Designing a minibinder against a Gimesia BON domain protein

The target is a BON domain protein from Gimesia, and the sequence shown may be just one domain of it.

Target sequence: MKLQGEVKTELFTSPDNQLIAQVKRVLRSSGYAPLAKVRVMAVQGEVCLEGEVPTYFMKQLAQTHVLPIKGVRRLNNELNVDRQFHHLK

Starting binder: MSEAAIEVLEKIRDIIENDKIDEEKLEEVFDEYWPKMNEEERGELASFMHKLIKSSGGGSPLELRISITKVIDKYKKKLKQ

This is the structural model for those sequences.
């Protein structure tokens, strides 16, 4: 018995959770594996990105993809740049 | 000012020589100049570089270099205003 779909249903319970889900979807669709592992938090439209990426280019690209999402009022980009991140799992 | 962004674009254009696009080198140039750019420049340049990298499989290096030159010229005109 798989939990497919149940996670998505739970994400519709609050505007903050819906925004988190949308931000994660956008980052996963970018095609850059490190962006799929970024941690996302949101409170009343203030989004924070945390985690590690291998380049400042990827840090900036995450911000560029997230800012235009409907509901994002402010973005705090707290991603750390670590060039040795490429082999994390 | 857009001086750092123009330098990045000029270096990117030089890297796109002949038939090669080296993604790693493009990212290295962006990272080198990252501290010298403001948030707006960082966002515009990252977006442009992303599109450049994704289009490289279907476009020619000459067409890409022409596109970069047009963007450089736009930024240079803004600086002189």
């Amino acid at each position: 018995m798989k939990l497919q779909g149940e996670v998505k249903t739970e994400l519709f319970t609050s505007p903050d959770n819906q925004l988190i889900a949308q931000v994660k979807r956008v980052l996963r669709s970018s095609g850059y594996a490190p962006l799929a592992k970024v941690r996302v938090m949101a409170v009343q439209g203030e989004v924070c990105l945390e985690g590690e990426v291998p380049t400042y280019f990827m840090k900036q690209l995450a911000q560029t993809h997230v800012l235009p999402i409907k509901g994002v009022r402010r973005l705090n980009n707290e991603l750390n740049v670590d060039r040795q991140f490429h082999h994390l799992k | 000012m857009s001086e750092a962004a123009i330098e990045v674009l000029e270096k990117i254009r030089d890297i796109i020589e002949n038939d090669k696009i080296d993604e790693e080198k493009l990212e290295e140039v962006f990272d080198e100049y990252w501290p010298k750019m403001n948030e707006e420049e960082r966002g515009e340049l990252a977006s442009f570089m992303h599109k450049l990298i994704k289009s490289s499989g279907g476009g020619s290096p000459l067409e890409l270099r022409i596109s970069i030159t047009k963007v450089i010229d736009k930024y240079k005109k803004k600086l002189k205003q």

All structures and binding effects described here are computed, so however plausible they look, they are predictions and not measurements.

1. E27P/D31H/G43K/A46G is predicted to destabilize the complex severely, and the variant has no reliable placement on the target. In the starting binder, D31 on helix 2 hydrogen-bonds to the backbone of target Y56 and F57 and forms a salt bridge with target R83, a combination histidine is unlikely to reproduce. Proline at 27 and glycine at 46 may also weaken the helices that face target F57, while lysine adds bulk near target Q60 and T64. Any of these could contribute.

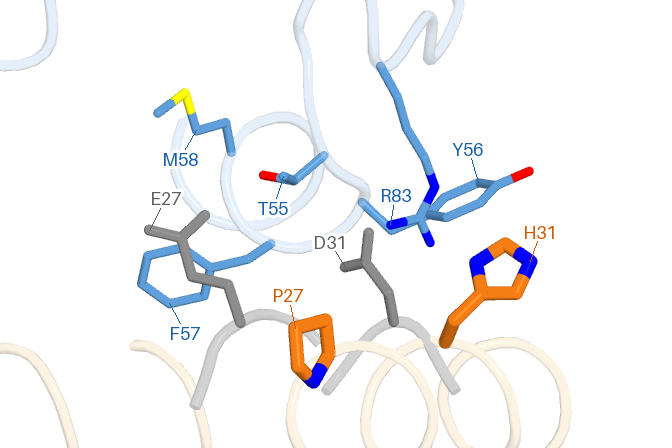
D31H and E27P, laid onto the starting pose near target T55, Y56, F57 and R83, with old side chains gray, new ones orange and target residues blue. Throughout, dashed lines are the polar contacts of just the one model drawn; the description keeps to bonds found in a majority of the models.

2. With E27K/D31R/A46V/H50F, predicted affinity falls steeply and no dependable pose emerges. Two binder acids become bases, and arginine at 31 would probably repel target R83. On helix 3, valine needs more room than A46 takes against target F57 and Q60, and phenylalanine removes the polar ring that H50 rests on target L61 and H65. The starting binder remains the current lead.

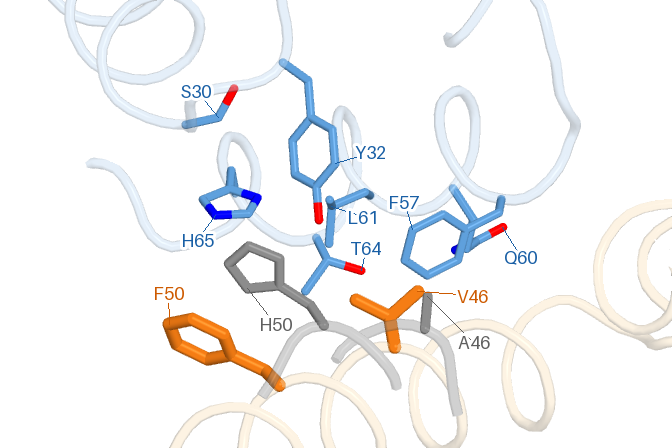
H50F and A46V on the starting pose, with target Y32, F57, Q60, L61 and H65.

3. E27W/F30L is expected to hurt badly, leaving the binding mode uncertain. In the current lead, binder F30 lies against target Y56, F57 and Q60, and leucine lacks the flat aromatic face that seems to suit this patch. Binder E27 hydrogen-bonds to target T55 and touches F57, where tryptophan may be too bulky. The two effects cannot be separated.

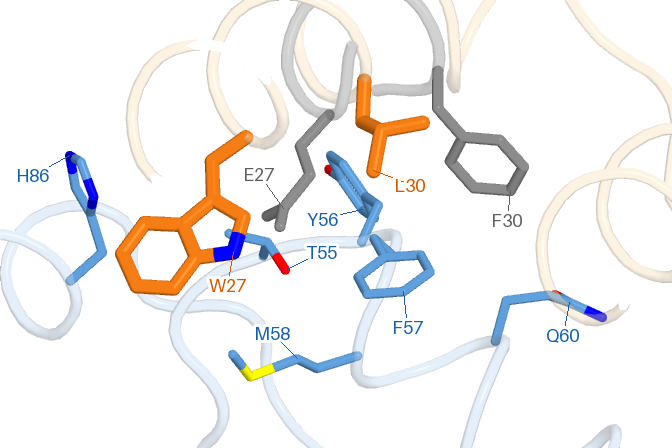
E27W and F30L beside target T55, Y56, F57, M58 and Q60.

4. The variant D31E/E39D/R42K/K54M is predicted to bind much worse, with no settled pose. Binder E39 only grazes target Q60, R42 packs against it, and K54 has no lasting contact. D31E keeps the charge but lengthens the side chain by one carbon, which may put the carboxylate out of register with the target backbone and R83. If so, position 31 depends on reach as well as charge.

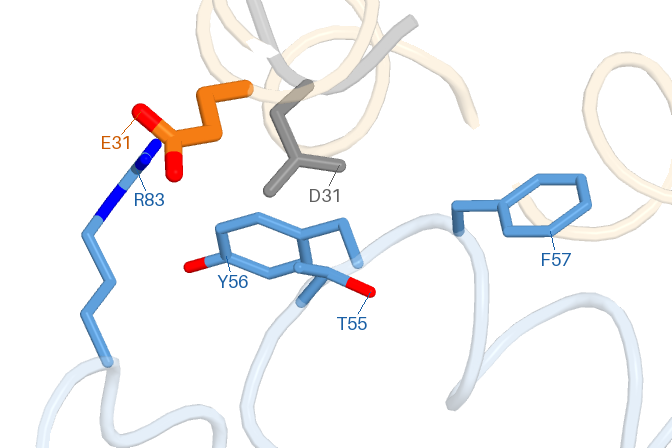
D31E, overlaid on the starting pose, among target T55, Y56, F57 and R83.

5. Under D31S/K54Q the modelled interface deteriorates sharply, and the binder cannot be placed with confidence. Since binder K54 makes no steady contact in the current lead, D31S is the likelier cause. Target Y56 and F57 begin a helix, where exposed backbone NH groups typically welcome a carboxylate. Serine can accept a hydrogen bond, but it is shorter and offers target R83 no charge.

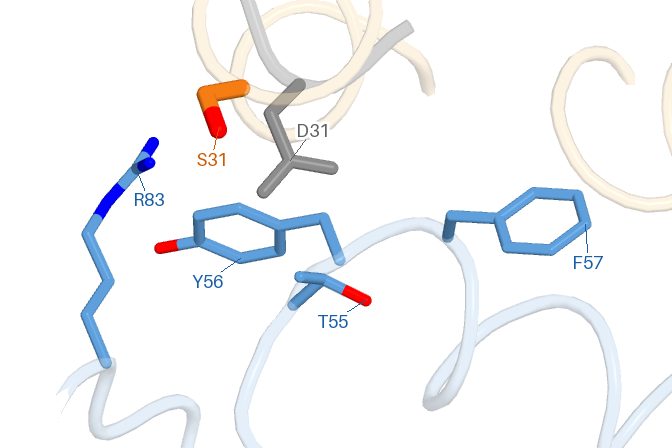
D31S on the starting pose, facing target T55, Y56, F57 and R83.

6. E28D/T69N is predicted to stabilize the complex and becomes the current lead. Binder E28 had no steady partner, whereas the shorter D28 joins D31 in a salt bridge to target R83. Binder K54 also gains a hydrogen bond to the backbone of target S30. Position 69, on helix 4, has no regular contact before or after, so D28 is the more natural explanation, though it is not tested alone.

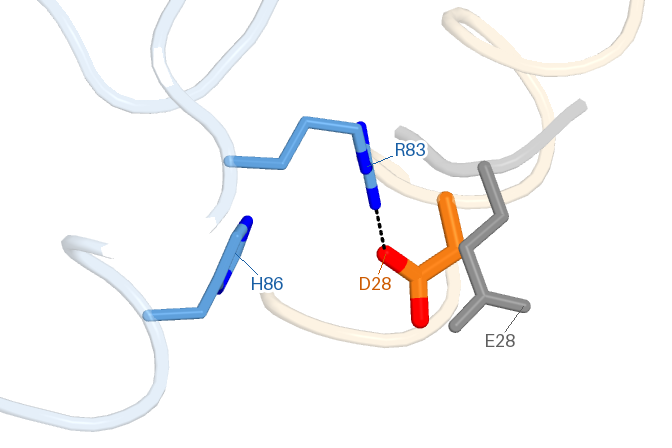
E28D near target R83 and H86.

7. Predicted affinity falls a long way with W34F/M49H, and no trustworthy pose remains. In the current lead, binder W34 packs against target Y56 and M49 against target F57. Histidine puts a rigid, polar ring where a flexible, nonpolar chain met F57, probably a poor exchange. Phenylalanine keeps position 34 aromatic but loses size and a hydrogen-bond donor, so it may share the blame.

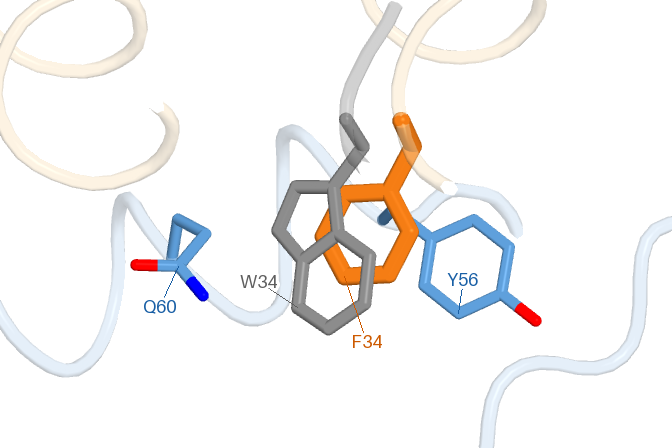
W34F with target Y56 and Q60.

8. E23V/D31Q/W34D/I53V is expected to hurt greatly, and the model finds no convincing arrangement of the two chains. Glutamine removes the charge that binder D31 presents to target R83, aspartate replaces the ring lying on target Y56, and valine shortens the side chain that reaches target F57 from position 53. Binder E23 has no steady contact to lose. The other substitutions each offer a plausible cause.

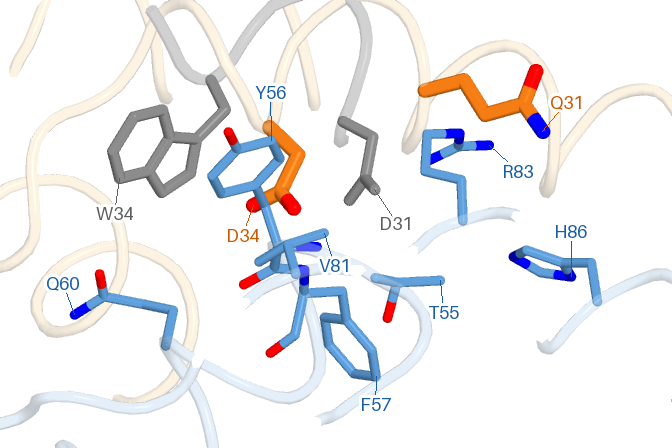
D31Q and W34D, laid onto the current lead's pose, with target T55, Y56, F57, Q60 and R83.

9. With E23L/E27A the modelled interface improves, and this variant takes over as the current lead. Binder E23 made no lasting contact, but L23 packs against target Y32 and F57. A27 gives up the glutamate's hydrogen bond to target T55 while fitting against T55 and F57. The bond from binder K54 to target S30 also disappears. Nonpolar packing around F57 appears to be worth more than these hydrogen bonds.

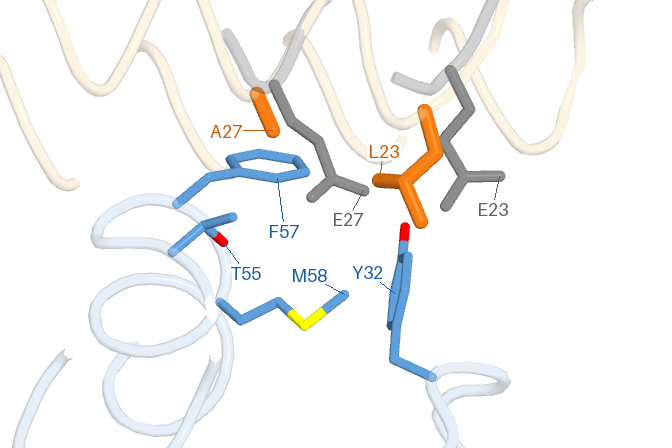
E27A and E23L beside target Y32, T55, F57 and M58.

10. L23W/D28V/D31Y/R42S is predicted to destabilize the complex heavily, with no reliable pose. Both binder aspartates that pair with target R83 are gone, and tyrosine is an unlikely fit where D31 meets the target backbone. Tryptophan may also crowd the space L23 fills by target Y32 and F57, while serine may fall short of target Q60.

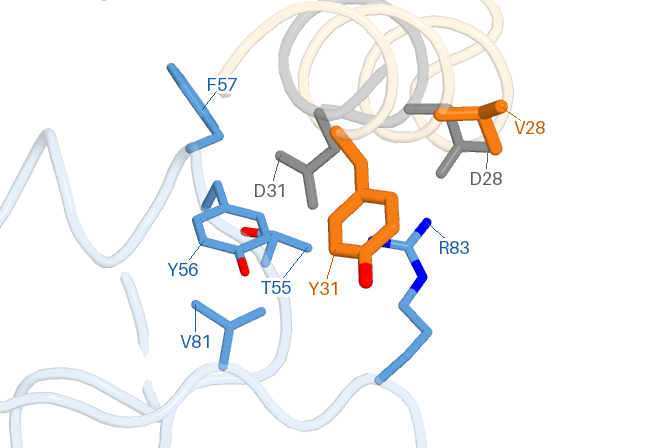
D31Y and D28V on the current lead's pose, near target T55, Y56, F57 and R83.

11. The variant D28S/F30L/D31S/E39H is predicted to bind far worse, and its position on the target is unresolved. It repeats F30L and D31S, each part of an earlier large loss, and leaves target R83 without either aspartate. Binder E39 only brushes target Q60 and Q63, so E39H probably matters less. The packing added by binder L23 does not rescue this combination.

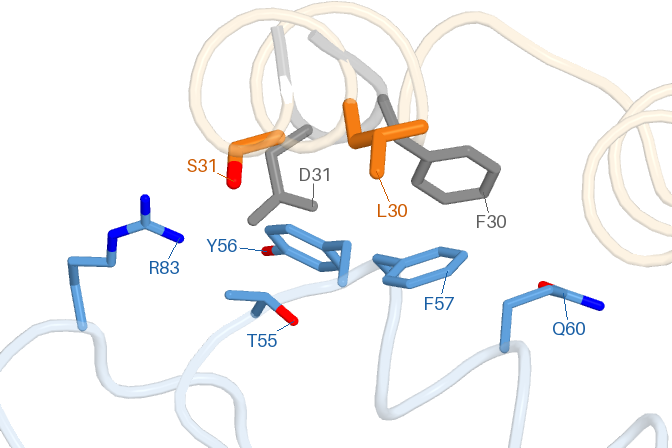
D31S and F30L, overlaid on the current lead's pose, with target T55, Y56, F57, Q60 and R83.

12. For A27F/D28Y/W34V/R42N, predicted affinity falls sharply. This variant does hold a pose. Binder F27 keeps the contacts with target T55 and F57 and reaches M58, but L23 loses target Y32 and F57, suggesting that the large ring pushes that end of helix 2 away. Binder Y28 loses the salt bridge to target R83. V34 still touches target Y56 but no longer Q60, which W34 reaches in the current lead, and N42 stays on Q60. The added contact evidently does not repay these losses.

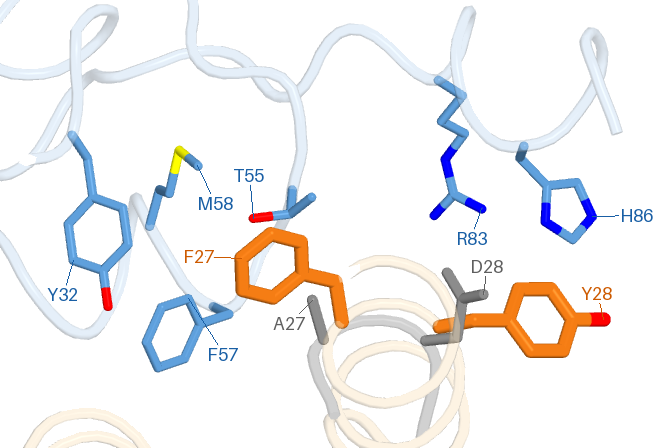
A27F and D28Y among target Y32, T55, F57, M58 and R83.

13. M1S/W34Y/M49I/I53L is expected to help, and it is carried forward as the current lead. Binder Y34 keeps an aromatic ring on target Y56, though it lets go of Q60. I49 maintains nonpolar packing on target F57, and L53 touches target Y32 as well as F57. Position 1 has no steady contact either way. A better fit of helix 3 around the target's rings may explain the gain, but no substitution can be credited alone.

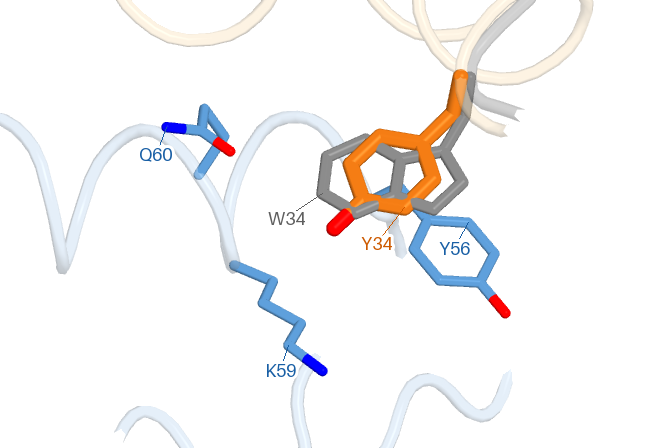
W34Y next to target Y56, K59 and Q60.

14. E41Q/L64A leaves predicted affinity essentially unchanged, so the current lead stays. Neither binder position, on helices 3 and 4 respectively, makes steady contact with the target before or after. The salt bridge from binder D28 to target R83 drops out at no evident cost, which suggests that it is a secondary interaction.

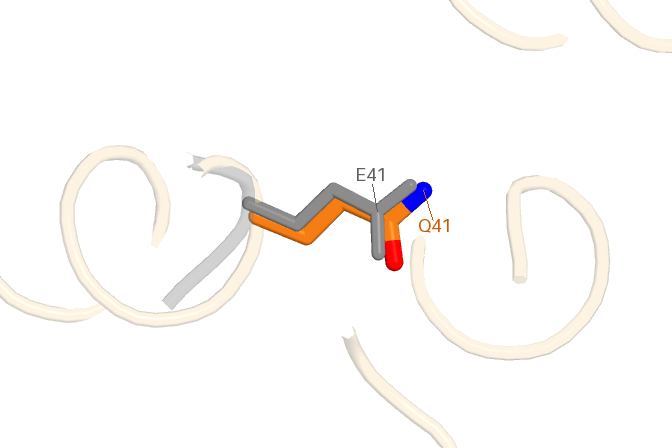
E41Q, with no target residue close enough to be drawn.

15. The modelled interface deteriorates drastically with F30L/D31I/Y34W/I49L, to the point that no pose is credible. Tryptophan at 34 served in earlier leads, and leucine keeps position 49 nonpolar. Suspicion therefore falls on the other two: isoleucine at 31 cannot hydrogen-bond to the target backbone or pair with target R83, and F30L again takes the ring away from target Y56, F57 and Q60.

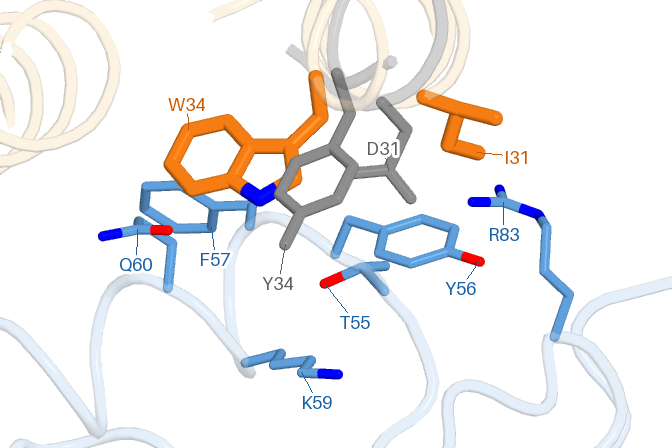
D31I and Y34W on the current lead's pose, with target T55, Y56, F57, Q60 and R83.

16. D22T/P35A/E39Q/E63A is predicted to bind better and becomes the current lead. The contacts do not explain the gain. Binder positions 22, 35 and 63 have no steady target partner, and Q39 only skims target Q60 and Q63, much as E39 skimmed Q63. Removing a proline from helix 2 may steady it, or shedding three negative charges may help, but both ideas are conjecture.

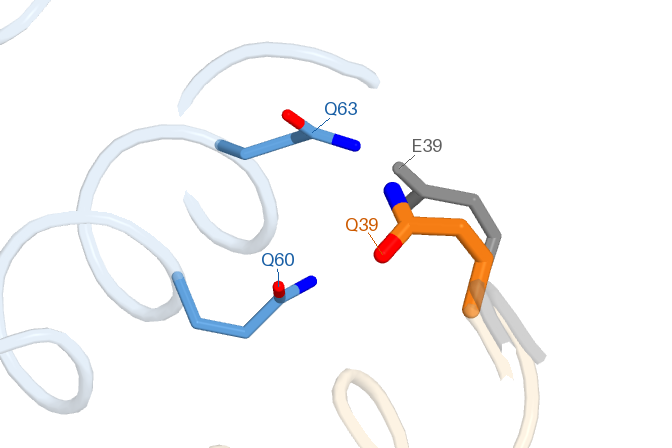
E39Q near target Q60 and Q63.

17. Y34W/Q39S/I49V/H50L is expected to hurt, so the current lead is kept. In that lead, binder H50 hydrogen-bonds to target Y32 and packs against Y32, L61 and H65. Leucine preserves the packing but cannot make the bond. Binder W34 regains target Q60, the smaller V49 still touches target F57, and S39 loses its faint contacts. Binder A27 also slips off target T55. The missing hydrogen bond is a plausible cause, though looser packing could contribute.

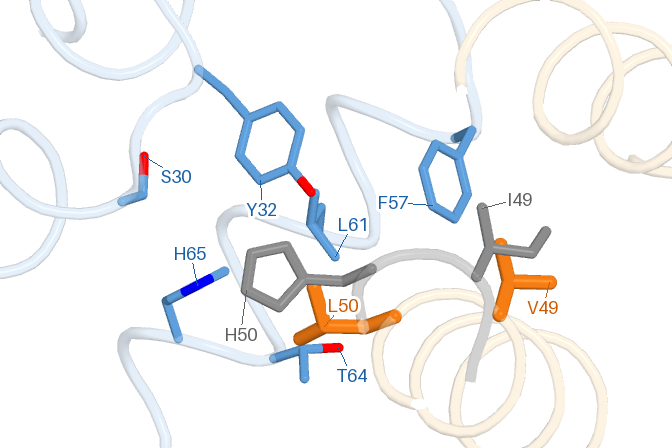
H50L and I49V with target Y32, F57, L61, T64 and H65.

The best design overall is variant 16, which accumulates the substitutions of variants 6, 9, 13 and 16. It is predicted to bind far better than the starting binder, and its interface is modelled with confidence.

Final binder: SSEAAIEVLEKIRDIIENDKITLEKLADVFDEYYAKMNQEERGELASFIHKLLKSSGGGSPLALRISINKVIDKYKKKLKQ

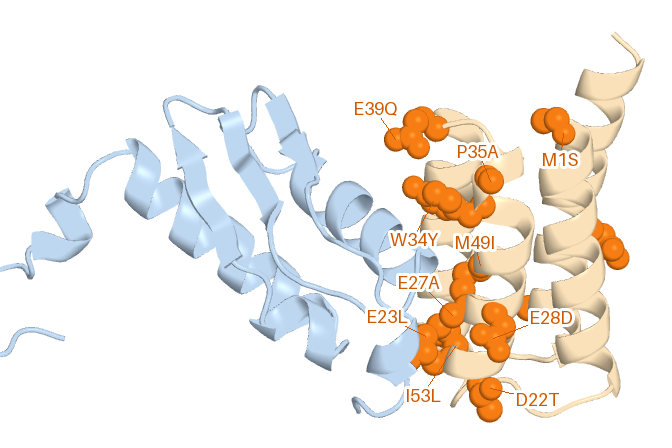
The final complex, with the target pale blue, the binder pale orange and side chains that differ from the start shown as orange spheres.

The predictions favor a binder that surrounds target F57 with nonpolar side chains from two helices: L23, A27 and F30 on helix 2, and A46, I49 and L53 on helix 3. Binder L23 extends this patch to target Y32. Position 27 does best when small, and position 30 as phenylalanine, which also covers target Y56 and Q60. At 34, the leads carry tyrosine or tryptophan against target Y56.

Among polar contacts, the predictions most strongly favor aspartate at binder position 31, where it meets both the backbone of target Y56 and F57 and the charge of target R83. Every variant that replaces it, even with glutamate, loses its modelled pose, although each carries other substitutions too. Binder D28 offers R83 a further, apparently less essential partner. The favored design also keeps R42 against target Q60, and H50 bonded to target Y32 while resting on L61 and H65.

The changes to avoid, on these predictions, are any replacement of binder D31, leucine at 30, bulky rings at 27, a polar ring at 49, and small or acidic residues at 34. All are judged from combined substitutions, so each caution is an inference.